Changes to a nanobody against a Mycolicibacterium NTF2 family protein

The target was a nuclear transport factor 2 (NTF2) family protein from Mycolicibacterium, possibly one domain of it, and the binder was a 113-residue nanobody. All structures and binding effects described here were computed, and none was measured.

Target sequence: MHRQAGVPAAQSEIETFVAGWAQFWAAPGDASGVHDLVTDEVILNWPGATEPIRGRDAYAERLGAAVQLIPDLTLSVVDFAHRDGLLMLAWEARGTIGGELRRWPGVDRFRLHGTRSAETTVVFDTGAVAPAAPSPRR

Starting nanobody: QVQLVESGGGLVQPGRSLRLSCAASGYIFSRLVMAWYRQAPGKQRELVASILSEDAPLYADSVKGRFTISRDNGKNTVYLQMNSLKPEDTAVYYCNVLGLDYWGQGTQVTVSS

Backbone model:
């Protein structure tokens, strides 16, 4: 017989995770607080990357890079749905890029183990956060 | 568009209690993470408490054990029960969806002897 598979997150664990995610992203700081939201061996799939990012520290480093690039970056929950420990969370981000405040939507897919993500897939249009190219005319 | 109206502030003596209310309209209230913030004169606005569900409230360390956030999804209302008020709790209190950058007028709380 196989070892028991991991138990999908209960409704209360989903809600605990969403609340913690929202708290983290309302004031991410240097992003180290994300350690409380993920498992030790978490996998992060970042937009445009061909390889996953593995482990809690590497996850925090990627988010820290985003916050360094956009120091006033925040995200808020717009909506979420979940089934069998899979959470789809729609968000709106905001931050100053190239001197101008921008807002862009995105979705994170999480595979939750308890109140922590074991795998996060981030989806948004990376063109929204690209530095503004010089205008070829005014 | 979410509309949020705070009420319940006032002038009270140290050690007393107040209950703030925030009426919300517009969105699917039950799926929003609601929050109370406060801003004292000359200071940055700070998060006081947040709630998605009554099983998972979060509090700033400075208010733990004294303040209780709650919500009534049937009335689209979030509350902040503030007990054992101190002069340092004096501020304008705002409710919002956690992480949003639009603010209403707030409700003034003044704790003074």
């Amino acid at each position: 017989m196989h070892r028991q598979a991991g138990v999908p997150a209960a409704q209360s664990e989903i809600e605990t995770f969403v609340a913690g995610w929202a708290q983290f992203w309302a004031a991410p700081g240097d992003a180290s607080g994300v350690h409380d939201l993920v498992t030790d061996e978490v996998i992060l799939n970042w937009p445009g990357a061909t390889e996953p990012i593995r482990g809690r520290d590497a996850y925090a480093e990627r988010l820290g890079a985003a916050v360094q690039l956009i120091p006033d970056l925040t995200l808020s929950v717009v909506d979420f749905a979940h089934r069998d420990g899979l959470l789809m969370l729609a968000w709106e981000a905001r931050g100053t890029i190239g001197g101008e405040l921008r807002r862009w939507p995105g979705v994170d897919r999480f595979r939750l183990h308890g109140t922590r993500s074991a795998e996060t897939t981030v989806v948004f249009d990376t063109g929204a956060v690209a530095p503004a190219a010089p205008s070829p005319r005014r | 568009q979410v509309q949020l109206v705070e009420s319940g502030g006032g002038l009270v003596q140290p050690g007393r209690s107040l209950r703030l209310s925030c009426a919300a309209s517009g969105y699917i209230f039950s799926r929003l993470v609601m929050a109370w913030y406060r801003q004292a004169p000359g200071k940055q606005r700070e998060l006081v408490a947040s709630i998605l569900s009554e099983d998972a409230p979060l509090y700033a360390d400075s208010v733990k054990g004294r303040f209780t956030i709650s919500r009534d999804n049937g009335k689209n209302t979030v509350y902040l029960q503030m007990n054992s008020l101190k002069p340092e709790d004096t501020a304008v209190y705002y409710c919002n969806v956690l992480g949003l950058d639009y603010w209403g007028q707030g409700t003034q709380v003044t704790v003074s002897s």

Numbering runs sequentially along each chain and follows no antibody scheme. The starting design lay across a helix and the neighbouring strands of the target. On the helix, CDR2 set Leu52 against target Glu15 and Val18 (and strand residue Phe80), Ser53 in a hydrogen bond with Glu15, and Leu58 against Gln23. Val33 of CDR1 and Leu98 of CDR3 met around target Ala22. On the strands, binder Arg31 formed a salt bridge with Asp79, Leu100 rested on Ser76, and Asp101 paired with Arg103. Each variant was made from, and compared with, the best design so far, called the parent.

Variant 1. L58S and G99S were made together. Leu58 had rested on target Gln23, while Gly99 had only grazed Ala26, Thr74, Leu75, Ser76 and Arg94. The pair was predicted to impair binding. No reliable pose emerged. Serine may have covered Gln23 too little at 58 or crowded the loop at 99, but the effects could not be separated.

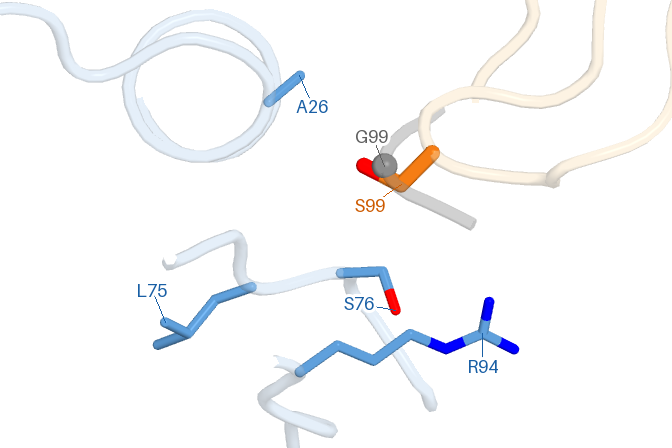
G99S near target Ala26, Leu75, Ser76 and Arg94, with the old side chain in gray, the new one in orange and target residues in blue. These views use one predicted model apiece and draw its polar contacts as dashes; some don't hold up in repeat predictions, and the text doesn't count them.

Variant 2. L98I altered the CDR3 leucine lying on target Ala22, Gln23 and Ala26. This variant was a poorer predicted binder and could not be placed with confidence. Isoleucine is as hydrophobic as leucine but branches next to the backbone, a shape that may fit this stretch of helix less well.

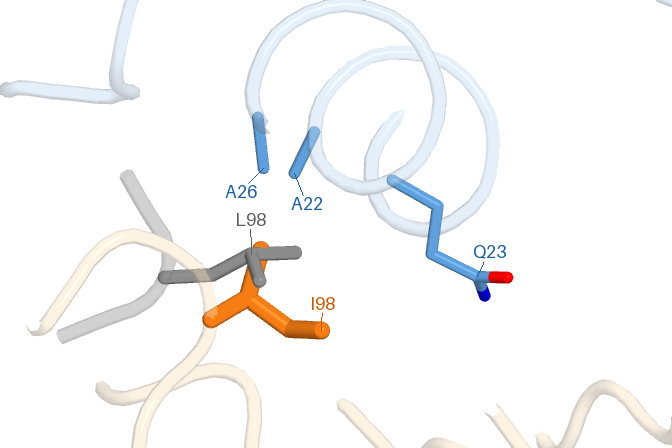
L98I beside target Ala22, Gln23 and Ala26.

Variant 3. L100K put a positive charge in CDR3, where leucine had leaned on target Ser76. The change was predicted to boost binding greatly, and the variant became the parent. Lys100 kept that packing, hydrogen-bonded to Ser76 and formed a salt bridge with target Glu92. Lysine probably suited this polar surface because its chain could lie along the strand while its amine found partners. Elsewhere, binder Arg31 gained a hydrogen bond to the Phe80 backbone and Leu32 settled on Val78, although Asp55 now sat near the like-charged target Glu15.

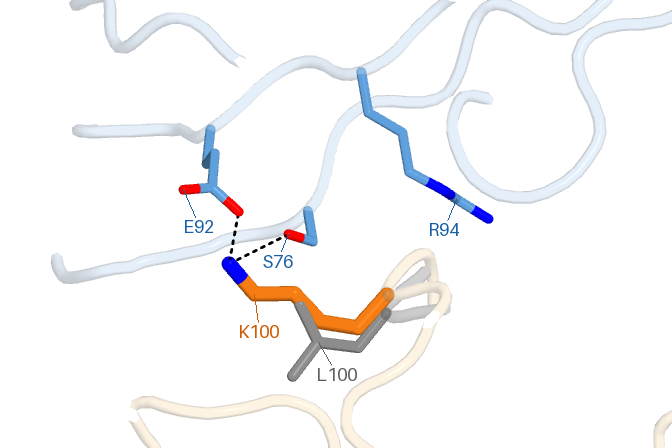
L100K with target Ser76, Glu92 and Arg94.

Variant 4. L32R, L58K and K100R touched all three loops. Leu32 had contacted target Val78, Leu58 had contacted Gln23, and Lys100 had bonded to Ser76 and Glu92. The set was predicted to be neutral, and the parent was retained. Lys58 still lay on Gln23, but Arg32 only brushed Val77 and Val78, and Arg100 skimmed Ser76 without the salt bridge. The contacts did not explain why these losses cost so little.

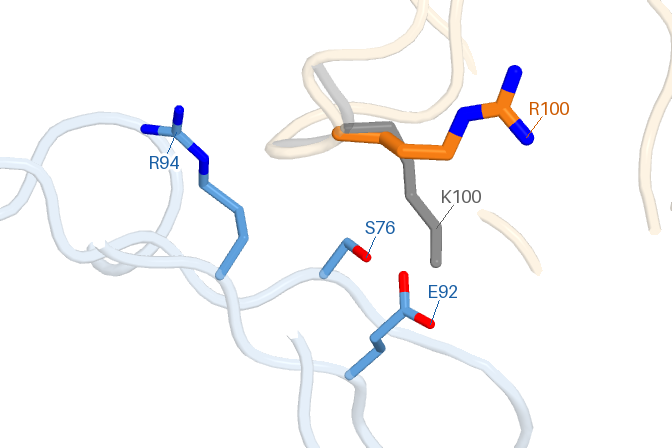
K100R with target Ser76, Glu92 and Arg94.

Variant 5. G99D replaced the CDR3 glycine, whose backbone in this parent hydrogen-bonded to target Thr74. It was predicted to be strongly deleterious. The complex had no dependable pose. There may have been too little room for a side chain between helix and strand, or the loop may have needed a backbone conformation that glycine adopts most easily.

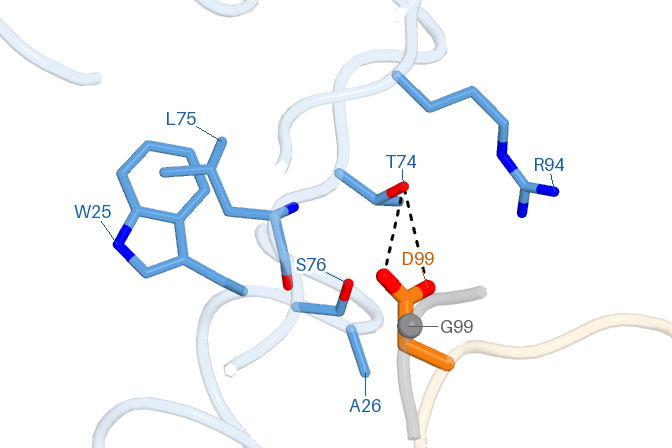
G99D among target Trp25, Ala26, Thr74, Leu75, Ser76 and Arg94.

Variant 6. L98M exchanged the leucine on target Ala22 and Ala26 for a longer, unbranched side chain. The variant was predicted to bind worse. Met98 kept both contacts and also reached Gln23, but binder Leu32 came away from Val78. The local contacts showed no defect, so a small shift of the whole binder was one possible cause.

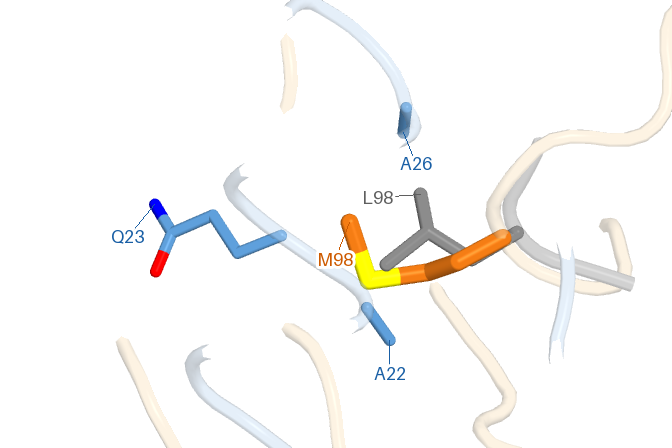
L98M beside target Ala22, Gln23 and Ala26.

Variant 7. G99N placed an uncharged amide at the glycine bonded through its backbone to target Thr74. This was predicted to diminish binding sharply, and no trustworthy pose was found. Since asparagine fared like aspartate, negative charge alone was an unlikely explanation, and the loss of glycine's small size or flexibility fitted better.

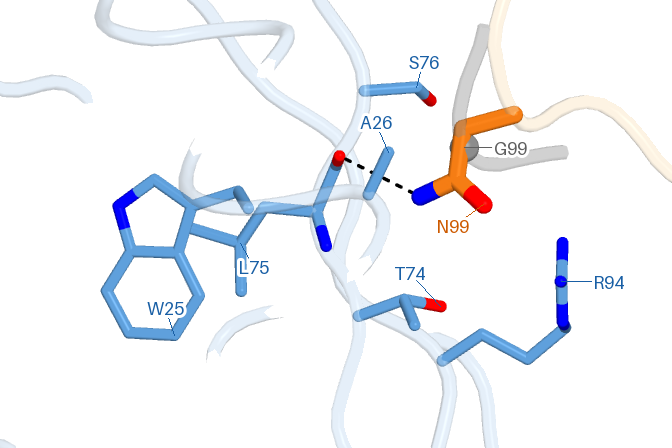
G99N among target Trp25, Ala26, Thr74, Leu75, Ser76 and Arg94.

Variant 8. L52Q was combined with D101N. Leu52 had packed against target Glu15, Val18 and Phe80, and Asp101 had formed salt bridges with Arg94 and Arg103. The result was a much poorer predicted binder, with an uncertain placement. One change put a polar group on a largely hydrophobic patch and the other removed the charge facing two arginines. Either could have been responsible.

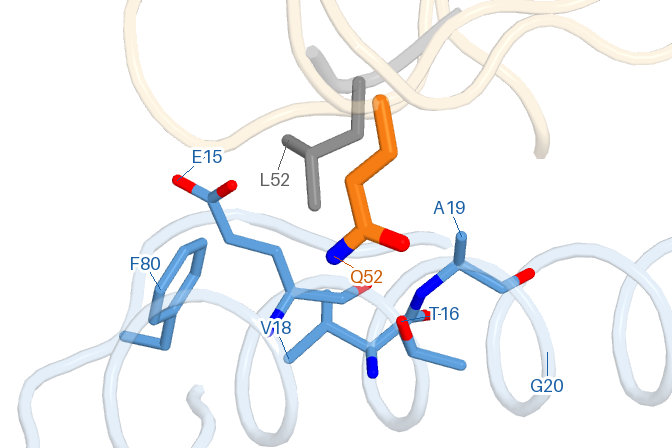
L52Q, with the variant laid onto the parent's pose, near target Glu15, Val18, Ala19 and Phe80.

Variant 9. R31K, D55Y and L58R came next. Arg31 had engaged target Asp79 and Phe80, Asp55 had been close to Glu15, and Leu58 had rested on Gln23. Together they were predicted to improve binding, and all three were carried forward. Lys31 preserved arginine's packing, salt bridge and backbone hydrogen bond. Tyr55 lay against Ser12 and Glu15, Arg58 added a hydrogen bond to its packing on Gln23, and binder Leu98 regained contact with Gln23. Relief of the repulsion near Glu15 and the added hydrogen bond were both plausible contributors, though neither was isolated.

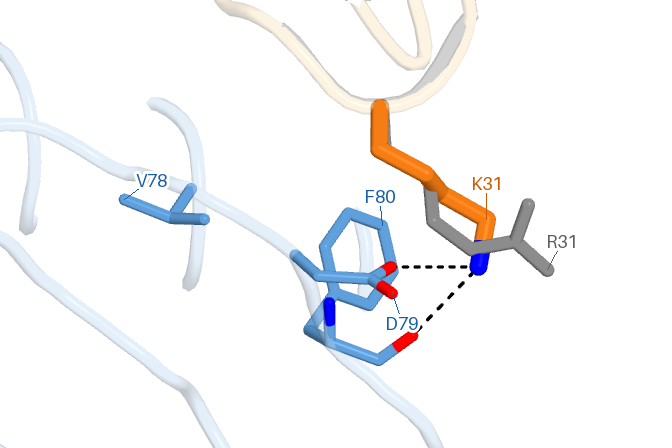
R31K with target Val78, Asp79 and Phe80.

Variant 10. L52I swapped the CDR2 leucine on target Glu15, Val18 and Phe80 for its isomer. The change was predicted to impair binding severely. Ile52 touched the same three residues, while binder Leu32 lost Val78. The contacts hardly accounted for so large a drop, but they suggested that leucine's exact shape mattered as well as its hydrophobicity.

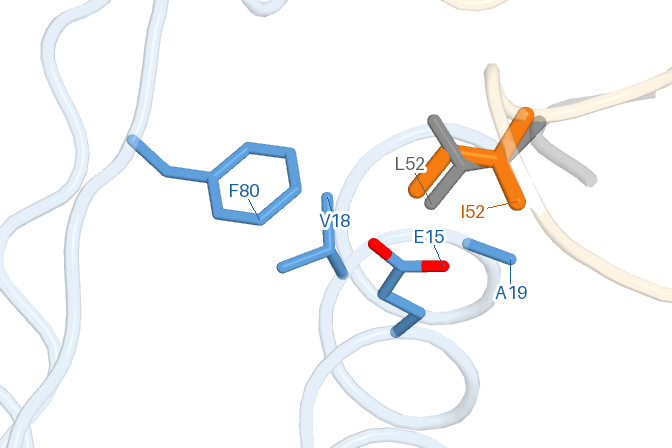
L52I with target Glu15, Val18, Ala19 and Phe80.

Variant 11. L98M was made in the current parent, where Leu98 covered target Ala22, Gln23 and Ala26. Here it was predicted to be neutral, and leucine stayed. Met98 held all three contacts, and this time binder Leu32 was not displaced from Val78. Tolerance of methionine apparently depended on the rest of the interface, and neither setting showed an advantage.

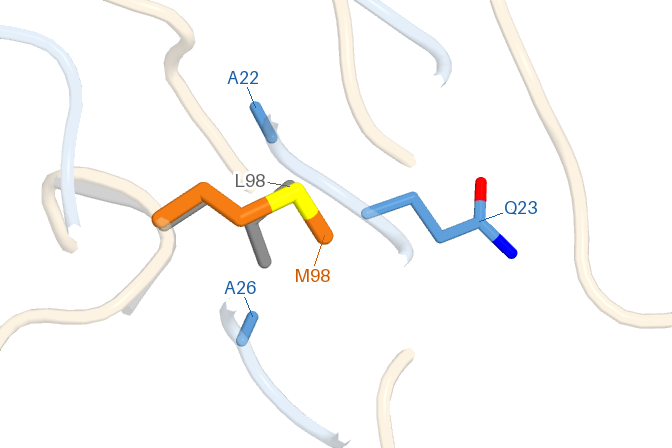
L98M against target Ala22, Gln23 and Ala26.

Variant 12. L52P, L98I and G99F were applied together. Leu52 had sat on target Glu15, Val18 and Phe80, Leu98 on Ala22, Gln23 and Ala26, and the Gly99 backbone had bonded to Thr74. The variant was predicted to bind far worse and gave no credible pose. Proline could have distorted CDR2, isoleucine had already fared poorly alone at 98, and phenylalanine added bulk where smaller side chains had been disfavored. Their shares were unresolved.

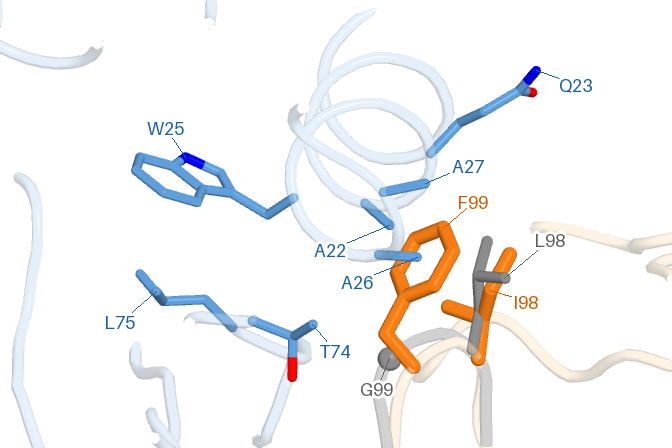
G99F and L98I, with the variant laid onto the parent's pose, near target Ala22, Gln23, Trp25, Ala26, Thr74 and Leu75.

Variant 13. F29E and L32S made CDR1 more polar. Phe29 had lacked any consistent target contact, and Leu32 had packed on Val78. The pair was predicted to be beneficial and became the parent. Glu29 now lay on Val78, Ser32 just grazed Val77, and binder Arg58 gained contact with Ala19. The loop may have settled differently, with position 29 taking over at Val78. No new salt bridge appeared, so the contacts gave no specific role to the glutamate's charge.

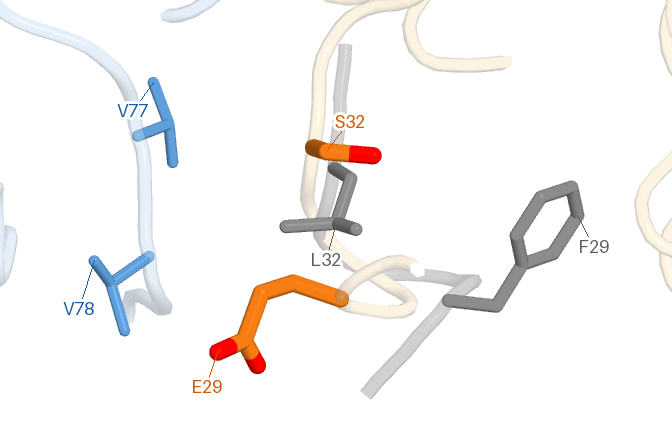
L32S and F29E beside target Val77 and Val78.

Variant 14. E29M, L98T and K100H replaced three contacting residues. Glu29 had touched target Val78, and Leu98 had covered Ala22, Gln23 and Ala26. Lys100 had bonded to Ser76 and Glu92, while lying near the like-charged Arg103. The combination was predicted to be highly deleterious, and its pose was unreliable. Threonine is small and branches like isoleucine, and histidine is shorter than lysine and mostly uncharged. Both could have weakened the CDR3 contacts, though an effect of Met29 could not be excluded.

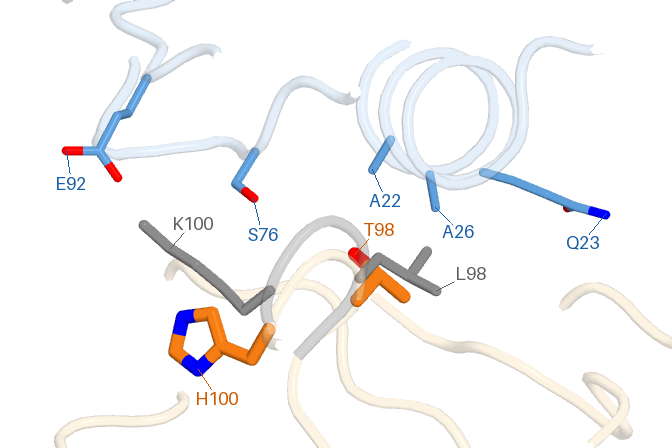
L98T and K100H with target Ala22, Gln23, Ala26, Ser76 and Glu92.

Variant 15. A56K and R58L both fell in CDR2. Ala56 had touched target Glu15, while Arg58 had packed on Ala19 and hydrogen-bonded to Gln23. The pair was predicted to diminish binding, and the parent was kept. Lys56 contacted Glu15 and Thr16 and hydrogen-bonded to Thr16, but made no salt bridge. Leu58 kept Ala19 and lost the bond to Gln23. That loss may have outweighed the new bond, though the changes were not tested separately.

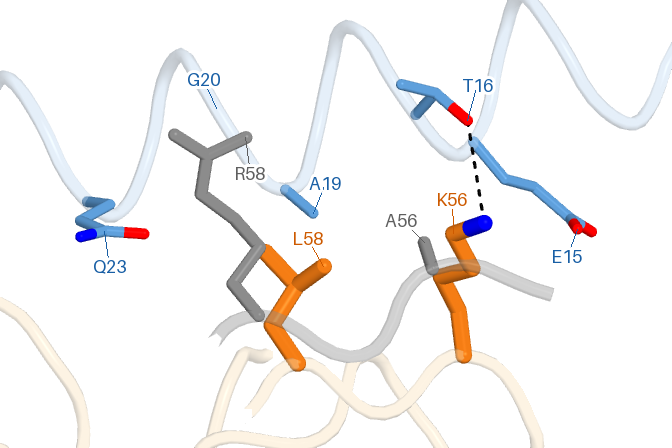
A56K and R58L along target Glu15, Thr16, Ala19, Gly20 and Gln23.

The best design was variant 13, carrying F29E, R31K, L32S, D55Y, L58R and L100K. It had a confidently modelled interface and was predicted to bind far better than the start.

Final nanobody: QVQLVESGGGLVQPGRSLRLSCAASGYIESKSVMAWYRQAPGKQRELVASILSEYAPRYADSVKGRFTISRDNGKNTVYLQMNSLKPEDTAVYYCNVLGKDYWGQGTQVTVSS

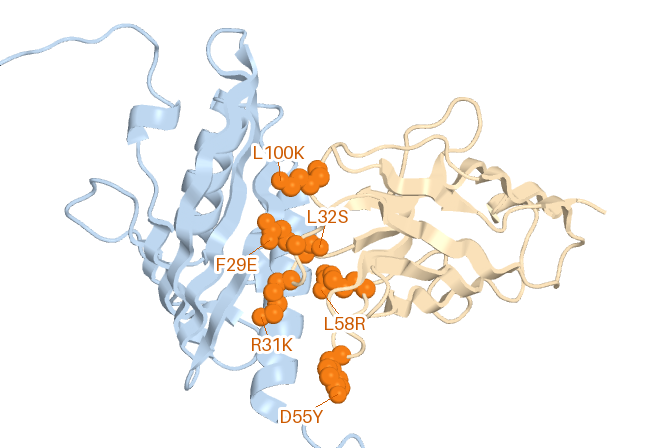
The whole final complex, with the target in pale blue, the binder in pale orange and side chains that differ from the start as orange spheres.

Against this target, the predictions favored hydrophobic side chains of particular shape at the centre of the site. Binder Leu52 suited the Glu15, Val18 and Phe80 patch, and Leu98 suited Ala22, Gln23 and Ala26, where methionine was at best equivalent. Position 99 favored glycine, with its backbone bonded to target Thr74.

Around that centre, the predictions favored complementary polar groups. The clearest case was Lys100 reaching target Ser76 and Glu92, although arginine was tolerated in one combination. The best design also had a positive residue at 31 for Asp79 and Asp101 for Arg94 and Arg103. Tyr55 by Ser12, Arg58 bonded to Gln23, and Glu29 with Ser32 near Val77 and Val78 were supported only as parts of combined changes. The predictions argued against branching next to the backbone at 52 or 98 and any side chain at 99, and more tentatively against an acid at 55 near target Glu15.